Engineer: The target is a sigma-70 family RNA polymerase sigma factor from an unclassified Bradyrhizobium, possibly just one domain of it: MSLNPNDDRKKFATVVAPYLADAHAFARWLTHNRADAEDVVQEACIRAFRALPRFSGPNARAWLLTIVRNTAFTLLRKKRPRLWSALTN

The starting binder is a nanobody, numbered sequentially along its chain: QVQLQESGGGLVQAGGSLRLSCAKSGRDSIIFAMGWFRQAPGKEREFVAAIYVDDGSTNYADSVKGRFTILRDKGMNTAYLQMNSLEPEDTAVYYCAASFVRSPEESLYVFWGQGTQVTVSS

This is the structural model for those sequences.
């Protein structure tokens, strides 16, 4: 747990923010739906912020995109069961 | 880096109006929300208002609903807080902040301005 919220915000801005365009593109590719992709990125950002104190590097892009993928799968399983079934078969 | 600069603070009589501006500059970044927080002396910083970039929808703290309006320009580089019917209890340092997510939750706002003082005299 971080004892200083300003350090967490600065780390997020440095580690995560540069790859948010990639996160949006990847979420769009996974969900085939602009609104779903935005929901995925919103939740992925929250998850990334909470996980960031444990991130040790070196590949921030891959780390973030893994969170995006997992978030997208959770959303699709709940909101798009027909699409989720097709992706997992 | 995204940088935020507030302006428009000052001294105003109770019942008066004031308009704060927040200019966003720096590196292109995907910002989903711009918002305002305030901190009165001896109190915790509290959410005031937010506007969301995708659809222009807004969120307000109950204490300011009907009196304050958050607006943005078409270029998404400036947010405004129009404050009407000001009361002495609105006296605070007002901070502009930006987030990548839709939320009034302070911890999710990543970029912050330095703050501008608003003082409402009785």
């Amino acid at each position: 747990m971080s004892l200083n919220p300003n350090d967490d915000r600065k780390k997020f801005a440095t580690v995560v923010a540069p790859y948010l365009a990639d996160a949006h593109a990847f979420a769009r590719w996974l969900t085939h739906n602009r609104a779903d992709a935005e929901d995925v990125v919103q939740e992925a950002c929250i998850r990334a912020f909470r996980a960031l104190p444990r991130f040790s590097g070196p590949n921030a892009r891959a780390w973030l995109l893994t969170i995006v993928r997992n978030t997208a799968f959770t959303l699709l399983r709940k909101k798009r069961p027909r699409l989720w079934s097709a992706l997992t078969n | 880096q995204v940088q935020l600069q507030e302006s428009g603070g000052g001294l105003v009589q109770a019942g008066g109006s004031l308009r704060l501006s927040c200019a966003k500059s720096g590196r292109d970044s995907i910002i989903f929300a711009m918002g305002w927080f305030r901190q009165a002396p001896g109190k915790e910083r509290e959410f005031v208002a937010a506007i969301y970039v995708d659809d222009g929808s807004t969120n307000y703290a109950d204490s300011v609903k009907g009196r304050f309006t958050i607006l943005r320009d078409k270029g998404m580089n400036t947010a405004y807080l129009q404050m009407n019917s000001l009361e002495p209890e609105d006296t605070a340092v007002y901070y502009c902040a930006a987030s990548f997510v839709r939320s009034p939750e302070e911890s999710l706002y990543v970029f912050w301005g330095q703050g501008t003082q608003v003082t409402v005299s009785s």

Where do they meet?

Analyst: On a helical surface of the target. The binder's CDR3 covers a largely nonpolar stretch that includes the target's Phe12, Ala13, Ala17, Leu20, Cys45, Ile46 and Phe49, and its backbone hydrogen-bonds to the target's Arg9 and Gln42. CDR1 lies toward the target's His24 and Glu38. All structures and binding outcomes here are computed, and none is measured.

Engineer: What does F111L do in CDR3?

Analyst: Predicted affinity falls. The binder's Phe111 rests against the target's Ala13, whereas the leucine variant has no reliable pose. A flat ring may cover that small side chain better than a branched one can.

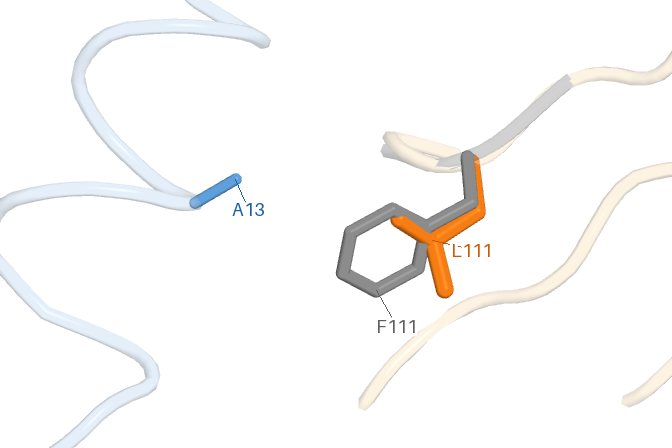
F111L overlaid on the earlier design's pose near the target's Ala13, with the old side chain gray, the new one orange and target residues blue. The close-ups each come from a single predicted structure, whose polar contacts are dashed; the text goes by what most predictions agree on, which may be fewer bonds.

Engineer: And Y109M, two positions back?

Analyst: It comes out behind in the prediction. The binder's Tyr109 makes a backbone hydrogen bond to the target's Arg9, and with methionine the binding arrangement becomes uncertain. Methionine has the same backbone, so that contact doesn't explain the loss.

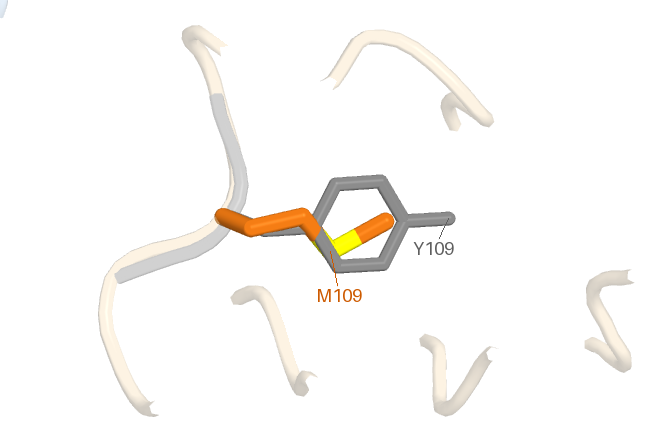
Y109M overlaid on the earlier design's pose, with no target residue near enough to be drawn.

Engineer: How does L108I fare?

Analyst: The modelled interface deteriorates. The binder's Leu108 sits against the target's Phe49, but the isoleucine variant cannot be placed with confidence. The two residues are equally large and both nonpolar, so shape probably matters: isoleucine branches closer to the backbone.

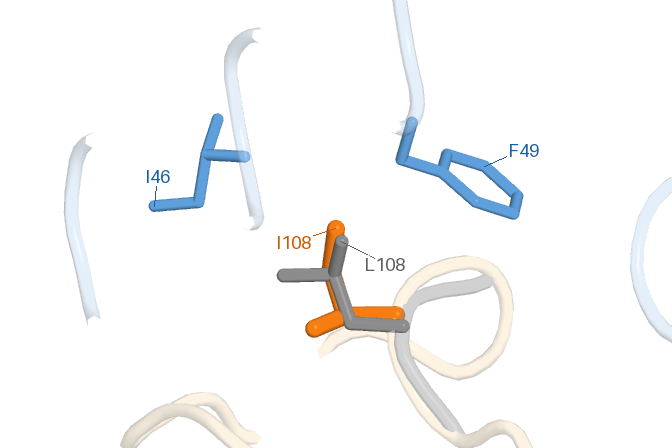
L108I beside the target's Ile46 and Phe49.

Engineer: What about a charge in that loop, with V110R?

Analyst: Predicted affinity decreases. The binder's Val110 nestles among the target's Arg9, Phe12 and Ala13, and no dependable pose emerges with arginine. A long, charged side chain is likely a poor match for this compact, partly nonpolar spot. The starting sequence remains the working design.

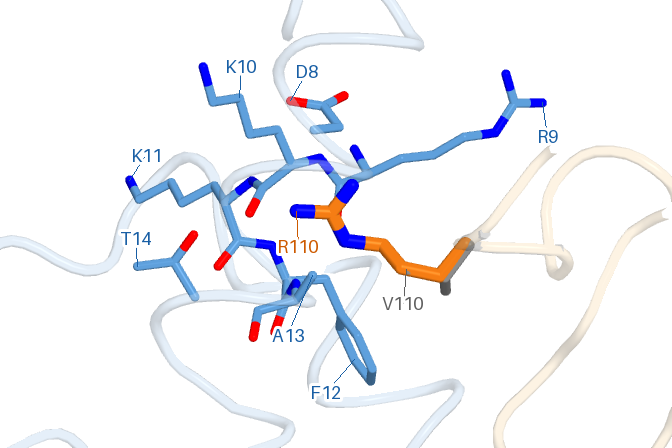
V110R overlaid on the earlier design's pose, among target residues including Arg9, Phe12 and Ala13.

Engineer: What happens with F32R in CDR1?

Analyst: Predicted affinity rises, and this becomes the working design. The binder's Phe32 lies against the target's Glu38 and Gln42, polar neighbours for a hydrophobic ring. Arg32 instead forms a salt bridge with Glu38 and a hydrogen bond to the target's His24. That better chemical match appears to outweigh a side effect, the binder's Ile30 losing touch with the target's Ala21 and His24.

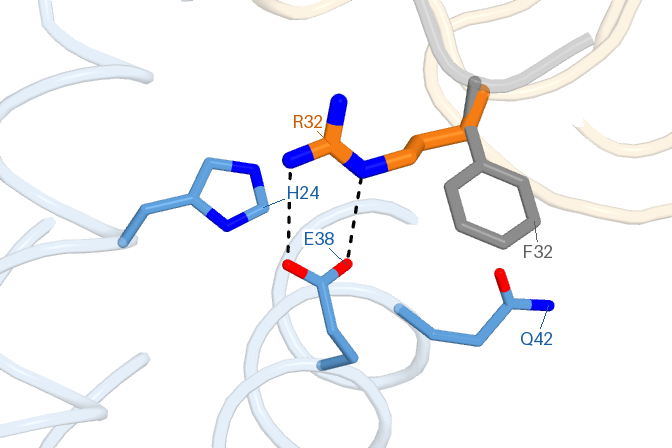
F32R with the target's His24, Glu38 and Gln42.

Engineer: With Arg32 in place, what does R102S do in CDR3?

Analyst: The modelled interface deteriorates sharply. In the working design, the binder's Arg102 has a salt bridge to the target's Asp39 and a backbone hydrogen bond to Gln42. The serine variant yields no trustworthy pose, plausibly because a short, neutral side chain cannot replace the charge pair.

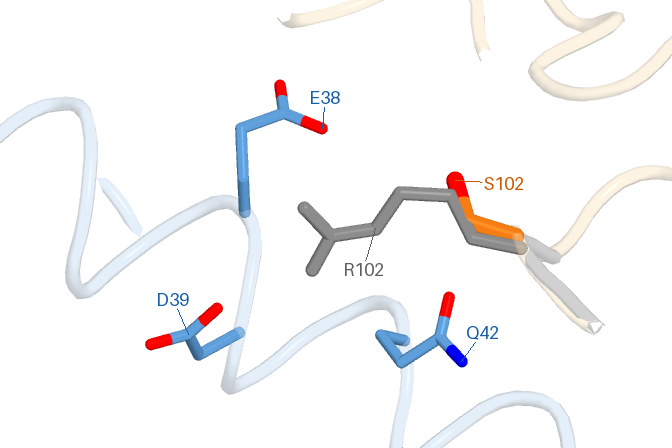
R102S overlaid on the earlier design's pose, near the target's Glu38, Asp39 and Gln42.

Engineer: And I30M, back in CDR1?

Analyst: It comes out ahead in the prediction, so Met30 joins Arg32 in the working design. The binder's Ile30 by now touches only the target's Leu20, while methionine reaches both Leu20 and His24. Its longer, flexible chain seems suited to spanning them. The binder's Val101 also regains contact with the target's Ile46.

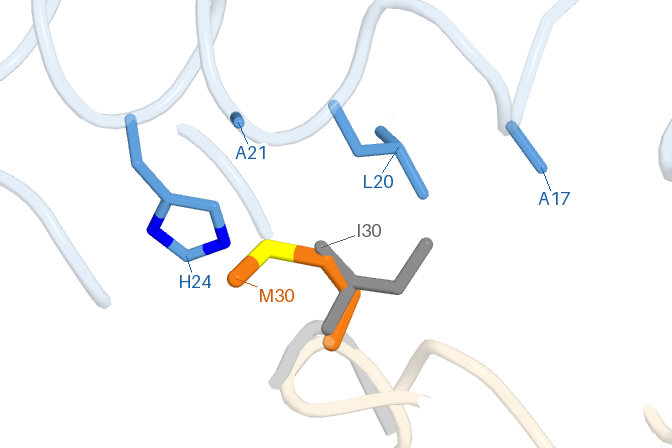
I30M with the target's Ala17, Leu20, Ala21 and His24.

Engineer: How about a large aromatic residue, with R102W?

Analyst: Predicted affinity falls. The binder's Trp102 keeps the backbone hydrogen bond to the target's Gln42, but gives up arginine's salt bridge to Asp39, along with its other hydrogen bond and its packing against Gln42. Bulk apparently cannot stand in for those interactions.

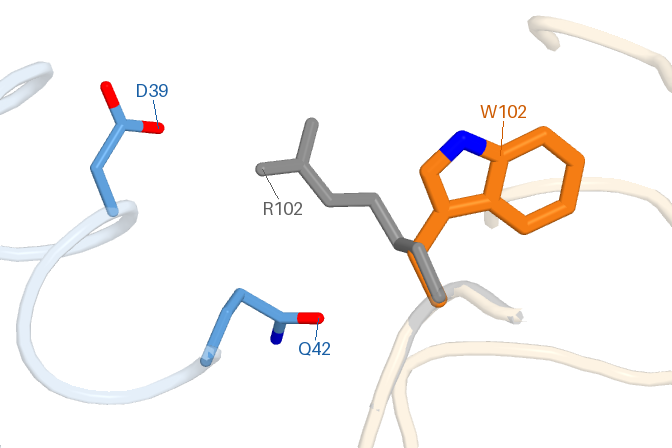
R102W beside the target's Asp39 and Gln42.

Engineer: What does F100M do in CDR3?

Analyst: Predicted affinity decreases steeply. The binder's Phe100 fits against a hydrophobic patch made of the target's Phe12, Ala17 and Leu20. With methionine, the model has no convincing placement for the binder. The patch may need the broad, rigid face of a ring.

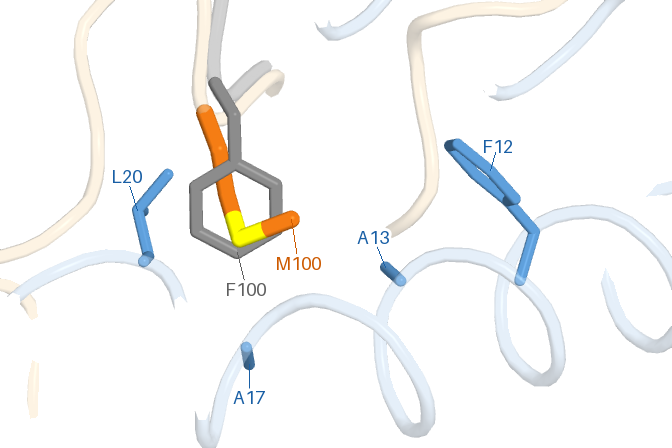
F100M with the target's Phe12, Ala13, Ala17 and Leu20.

Engineer: And D54E, in CDR2?

Analyst: The modelled interface improves, and Glu54 is carried into the working design. The binder's Asp54 has no consistent contact with the target, while glutamate, one carbon longer, lies against the target's Glu38. That also brings two negative charges close together. The added packing may help, but the contacts don't fully explain the gain.

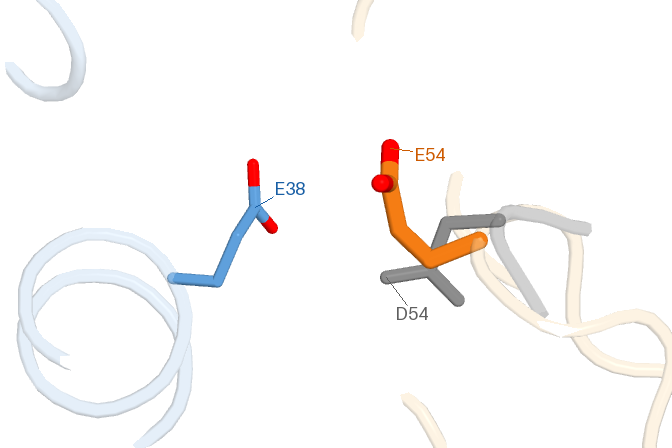
D54E next to the target's Glu38.

Engineer: What is the result of F100L?

Analyst: It comes out far behind in the prediction. The binder's Phe100 spans the target's Phe12, Ala17 and Leu20, whereas leucine leaves the pose unresolved. Together with the methionine variant, this suggests that hydrophobicity alone is not enough here.

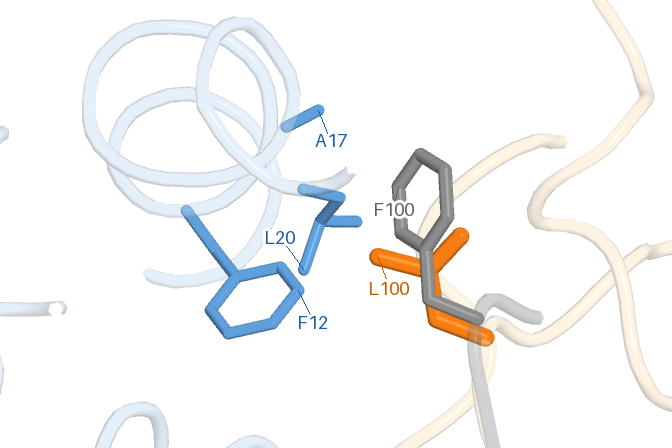
F100L with the target's Phe12, Ala17 and Leu20.

Engineer: What if the side chain at position 30 is removed, with M30G?

Analyst: Predicted affinity decreases. The binder's Met30 leans on the target's Leu20 and His24, and glycine holds no lasting contact with the target. That supports the idea that methionine contributes by reaching across this surface, though glycine may also loosen the loop.

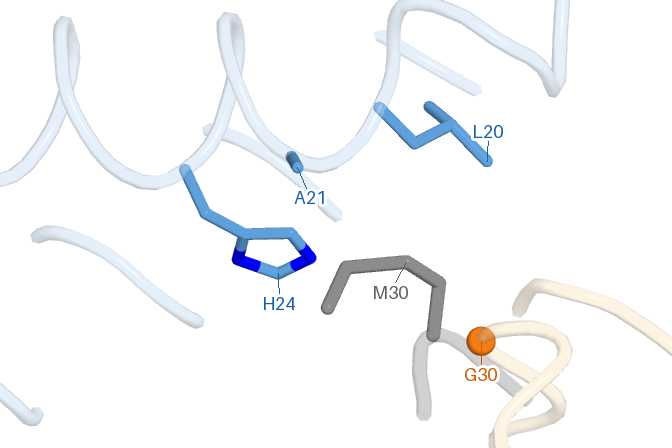
M30G near the target's Leu20, Ala21 and His24.

Engineer: How does F100A compare with the working design?

Analyst: The modelled interface deteriorates badly. The binder's Ala100 still touches the target's Phe12, but no longer reaches Ala17 or Leu20. Farther along CDR3, Glu106 loses its backbone hydrogen bond to the target's Arg9, and Phe111 comes away from the target's Ala13. The ring of Phe100 may therefore help seat the whole loop.

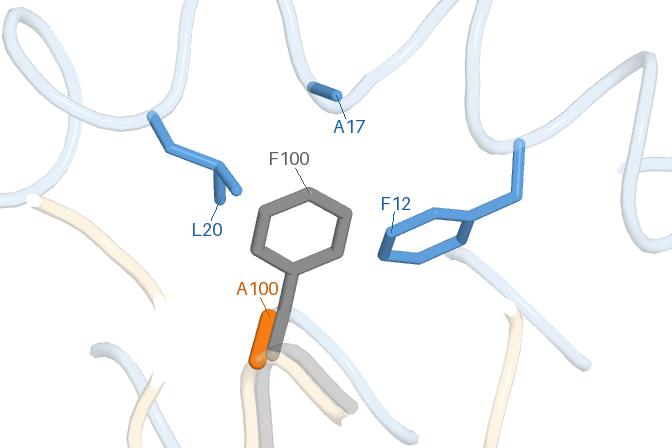
F100A with the target's Phe12, Ala17 and Leu20.

Engineer: And R102L?

Analyst: Predicted affinity falls a long way. The binder's Leu102 retains the backbone hydrogen bond to the target's Gln42, but neither the packing there nor the salt bridge to Asp39. The binder's Glu106 and Phe111 also let go of the target's Arg9 and Ala13, respectively.

Some contacts are new: the binder's Tyr52 hydrogen-bonds to the target's Glu38 and rests on Gln42, and the backbone of Phe100 bonds to Gln42. They evidently don't make up the difference.

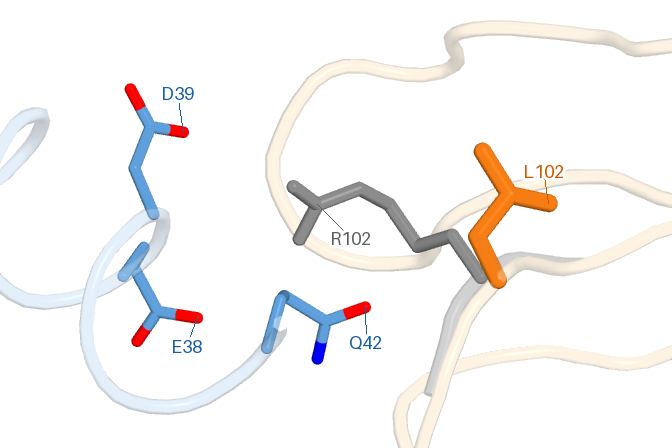
R102L beside the target's Glu38, Asp39 and Gln42.

Engineer: What does R102G give?

Analyst: A large decrease in predicted affinity. Of arginine's contacts, glycine keeps only the backbone hydrogen bond to the target's Gln42. The binder's Arg32 gains packing against the target's Glu38, but CDR3 loosens: Val101 parts from the target's Gln42, Glu106 from Arg9, and Phe111 from Ala13. Losing the link to Asp39 seems to be felt along the loop.

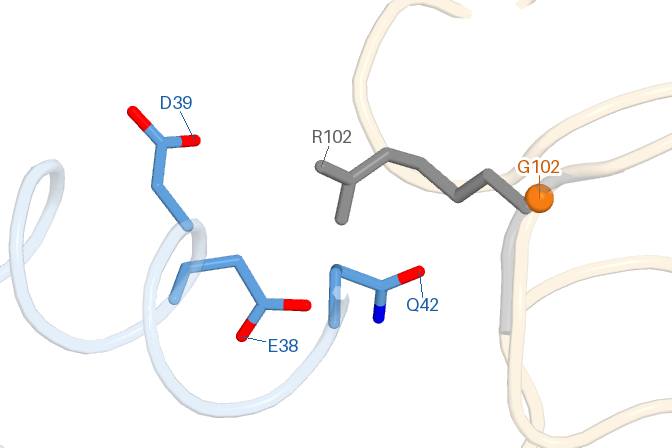
R102G near the target's Glu38, Asp39 and Gln42.

Engineer: What about a negative charge at position 110, with V110E?

Analyst: That variant comes out well behind in the prediction. The binder's Val110 now lies against the target's Arg9, and although glutamate could in principle pair with it, no credible pose results. Since both charges fare worse than valine, the position probably prefers something small and nonpolar.

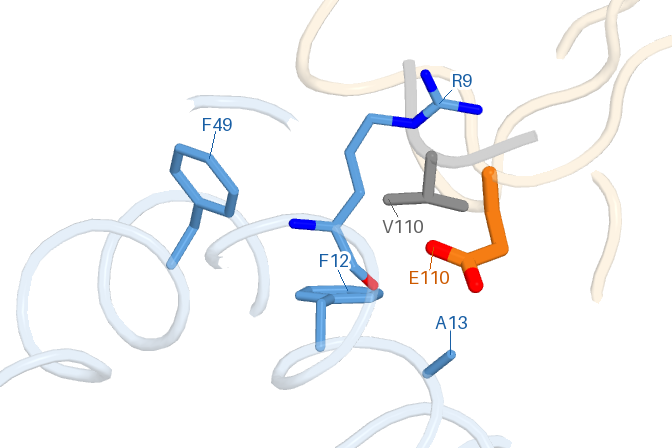
V110E with the target's Arg9, Phe12, Ala13 and Phe49.

Engineer: How does R102S behave now that the working design also has Met30 and Glu54?

Analyst: Predicted affinity falls again, though less drastically than before. This time serine holds the backbone hydrogen bond to the target's Gln42, but lacks arginine's packing there and its salt bridge to Asp39. The binder's Val101 also slips off Gln42, and Phe111 off the target's Ala13. Every replacement for Arg102 lacks the positive charge, which is the likeliest common cause.

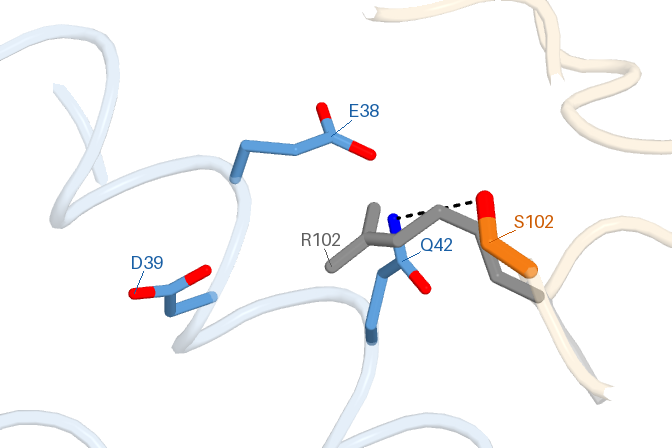
R102S beside the target's Glu38, Asp39 and Gln42.

Engineer: And V101I, next door?

Analyst: The modelled interface deteriorates. The binder's Val101 contacts the target's Gln42 and Cys45, while isoleucine shifts to Cys45 and Ile46. Elsewhere, the binder's Arg32 gains packing and Arg102 a salt bridge with the target's Glu38, and Phe100 gains a backbone hydrogen bond to Gln42. Only Phe111's contact with the target's Ala13 is lost besides. The extra carbon may nudge the loop, but these contacts don't clearly account for the outcome.

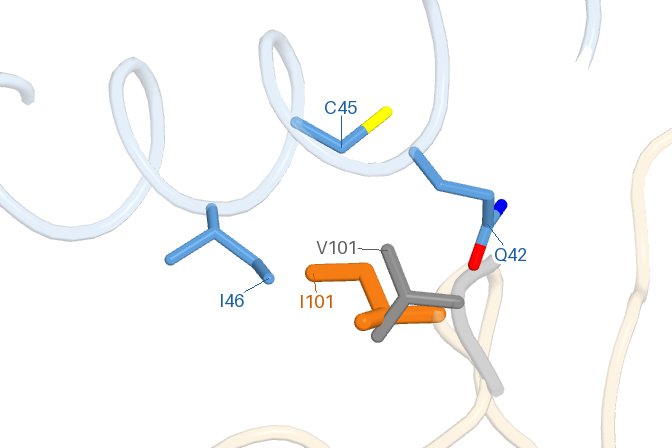
V101I with the target's Gln42, Cys45 and Ile46.

Engineer: What happens with V101F?

Analyst: Predicted affinity decreases greatly. Where the binder's Val101 tucks against the target's Gln42 and Cys45, phenylalanine leaves the binder without a well-defined pose. A modest increase in size costs something and a big one costs more, which suggests that space here is tight.

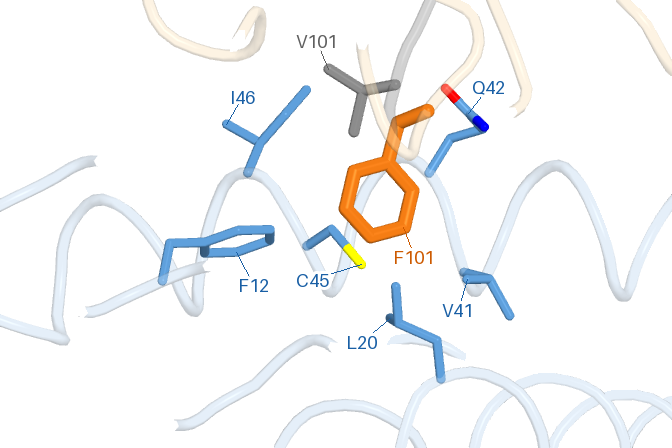
V101F among target residues including Gln42, Cys45 and Ile46.

Engineer: Which design is best overall?

Analyst: The one carrying F32R, I30M and D54E. It comes out far ahead of the start in the prediction, and its interface is modelled with confidence. Its sequence is: QVQLQESGGGLVQAGGSLRLSCAKSGRDSMIRAMGWFRQAPGKEREFVAAIYVEDGSTNYADSVKGRFTILRDKGMNTAYLQMNSLEPEDTAVYYCAASFVRSPEESLYVFWGQGTQVTVSS

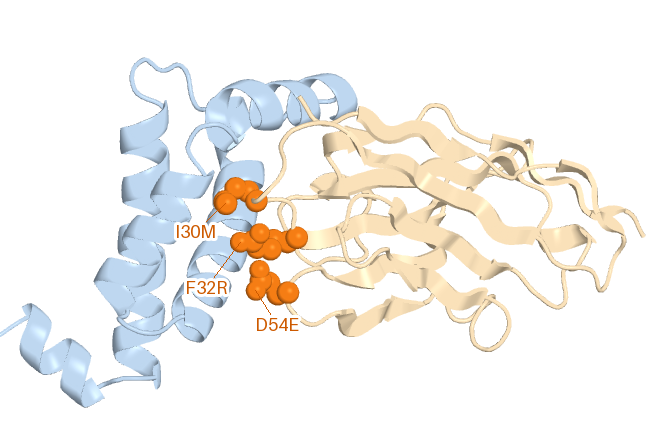
The whole final complex, with the target pale blue, the binder pale orange and the side chains that differ from the start as orange spheres.

Engineer: So what does this target want from a binder?

Analyst: The predictions favor a closely fitted, nonpolar CDR3 core. That means the ring of Phe100 on the target's Phe12, Ala17 and Leu20, and a compact Val101 against Gln42 and Cys45. The binder's Leu108, Val110 and Phe111 extend that fit to the target's Phe49, Arg9 and Ala13, respectively, and Tyr109 is worth keeping for reasons that are unclear.

Beside that core, they favor positive charge facing the target's acidic residues: the binder's Arg32 for Glu38, and Arg102 for Asp39. Position 30 does best with methionine reaching the target's Leu20 and His24. Glutamate is preferred to aspartate at 54, despite the like charge nearby.

The things to avoid, by these predictions, are losing the ring at 100, adding bulk at 101, neutralizing 102 and putting either charge at 110. Even conservative swaps in CDR3 come out behind, while the modelled gains come from CDR1 and CDR2.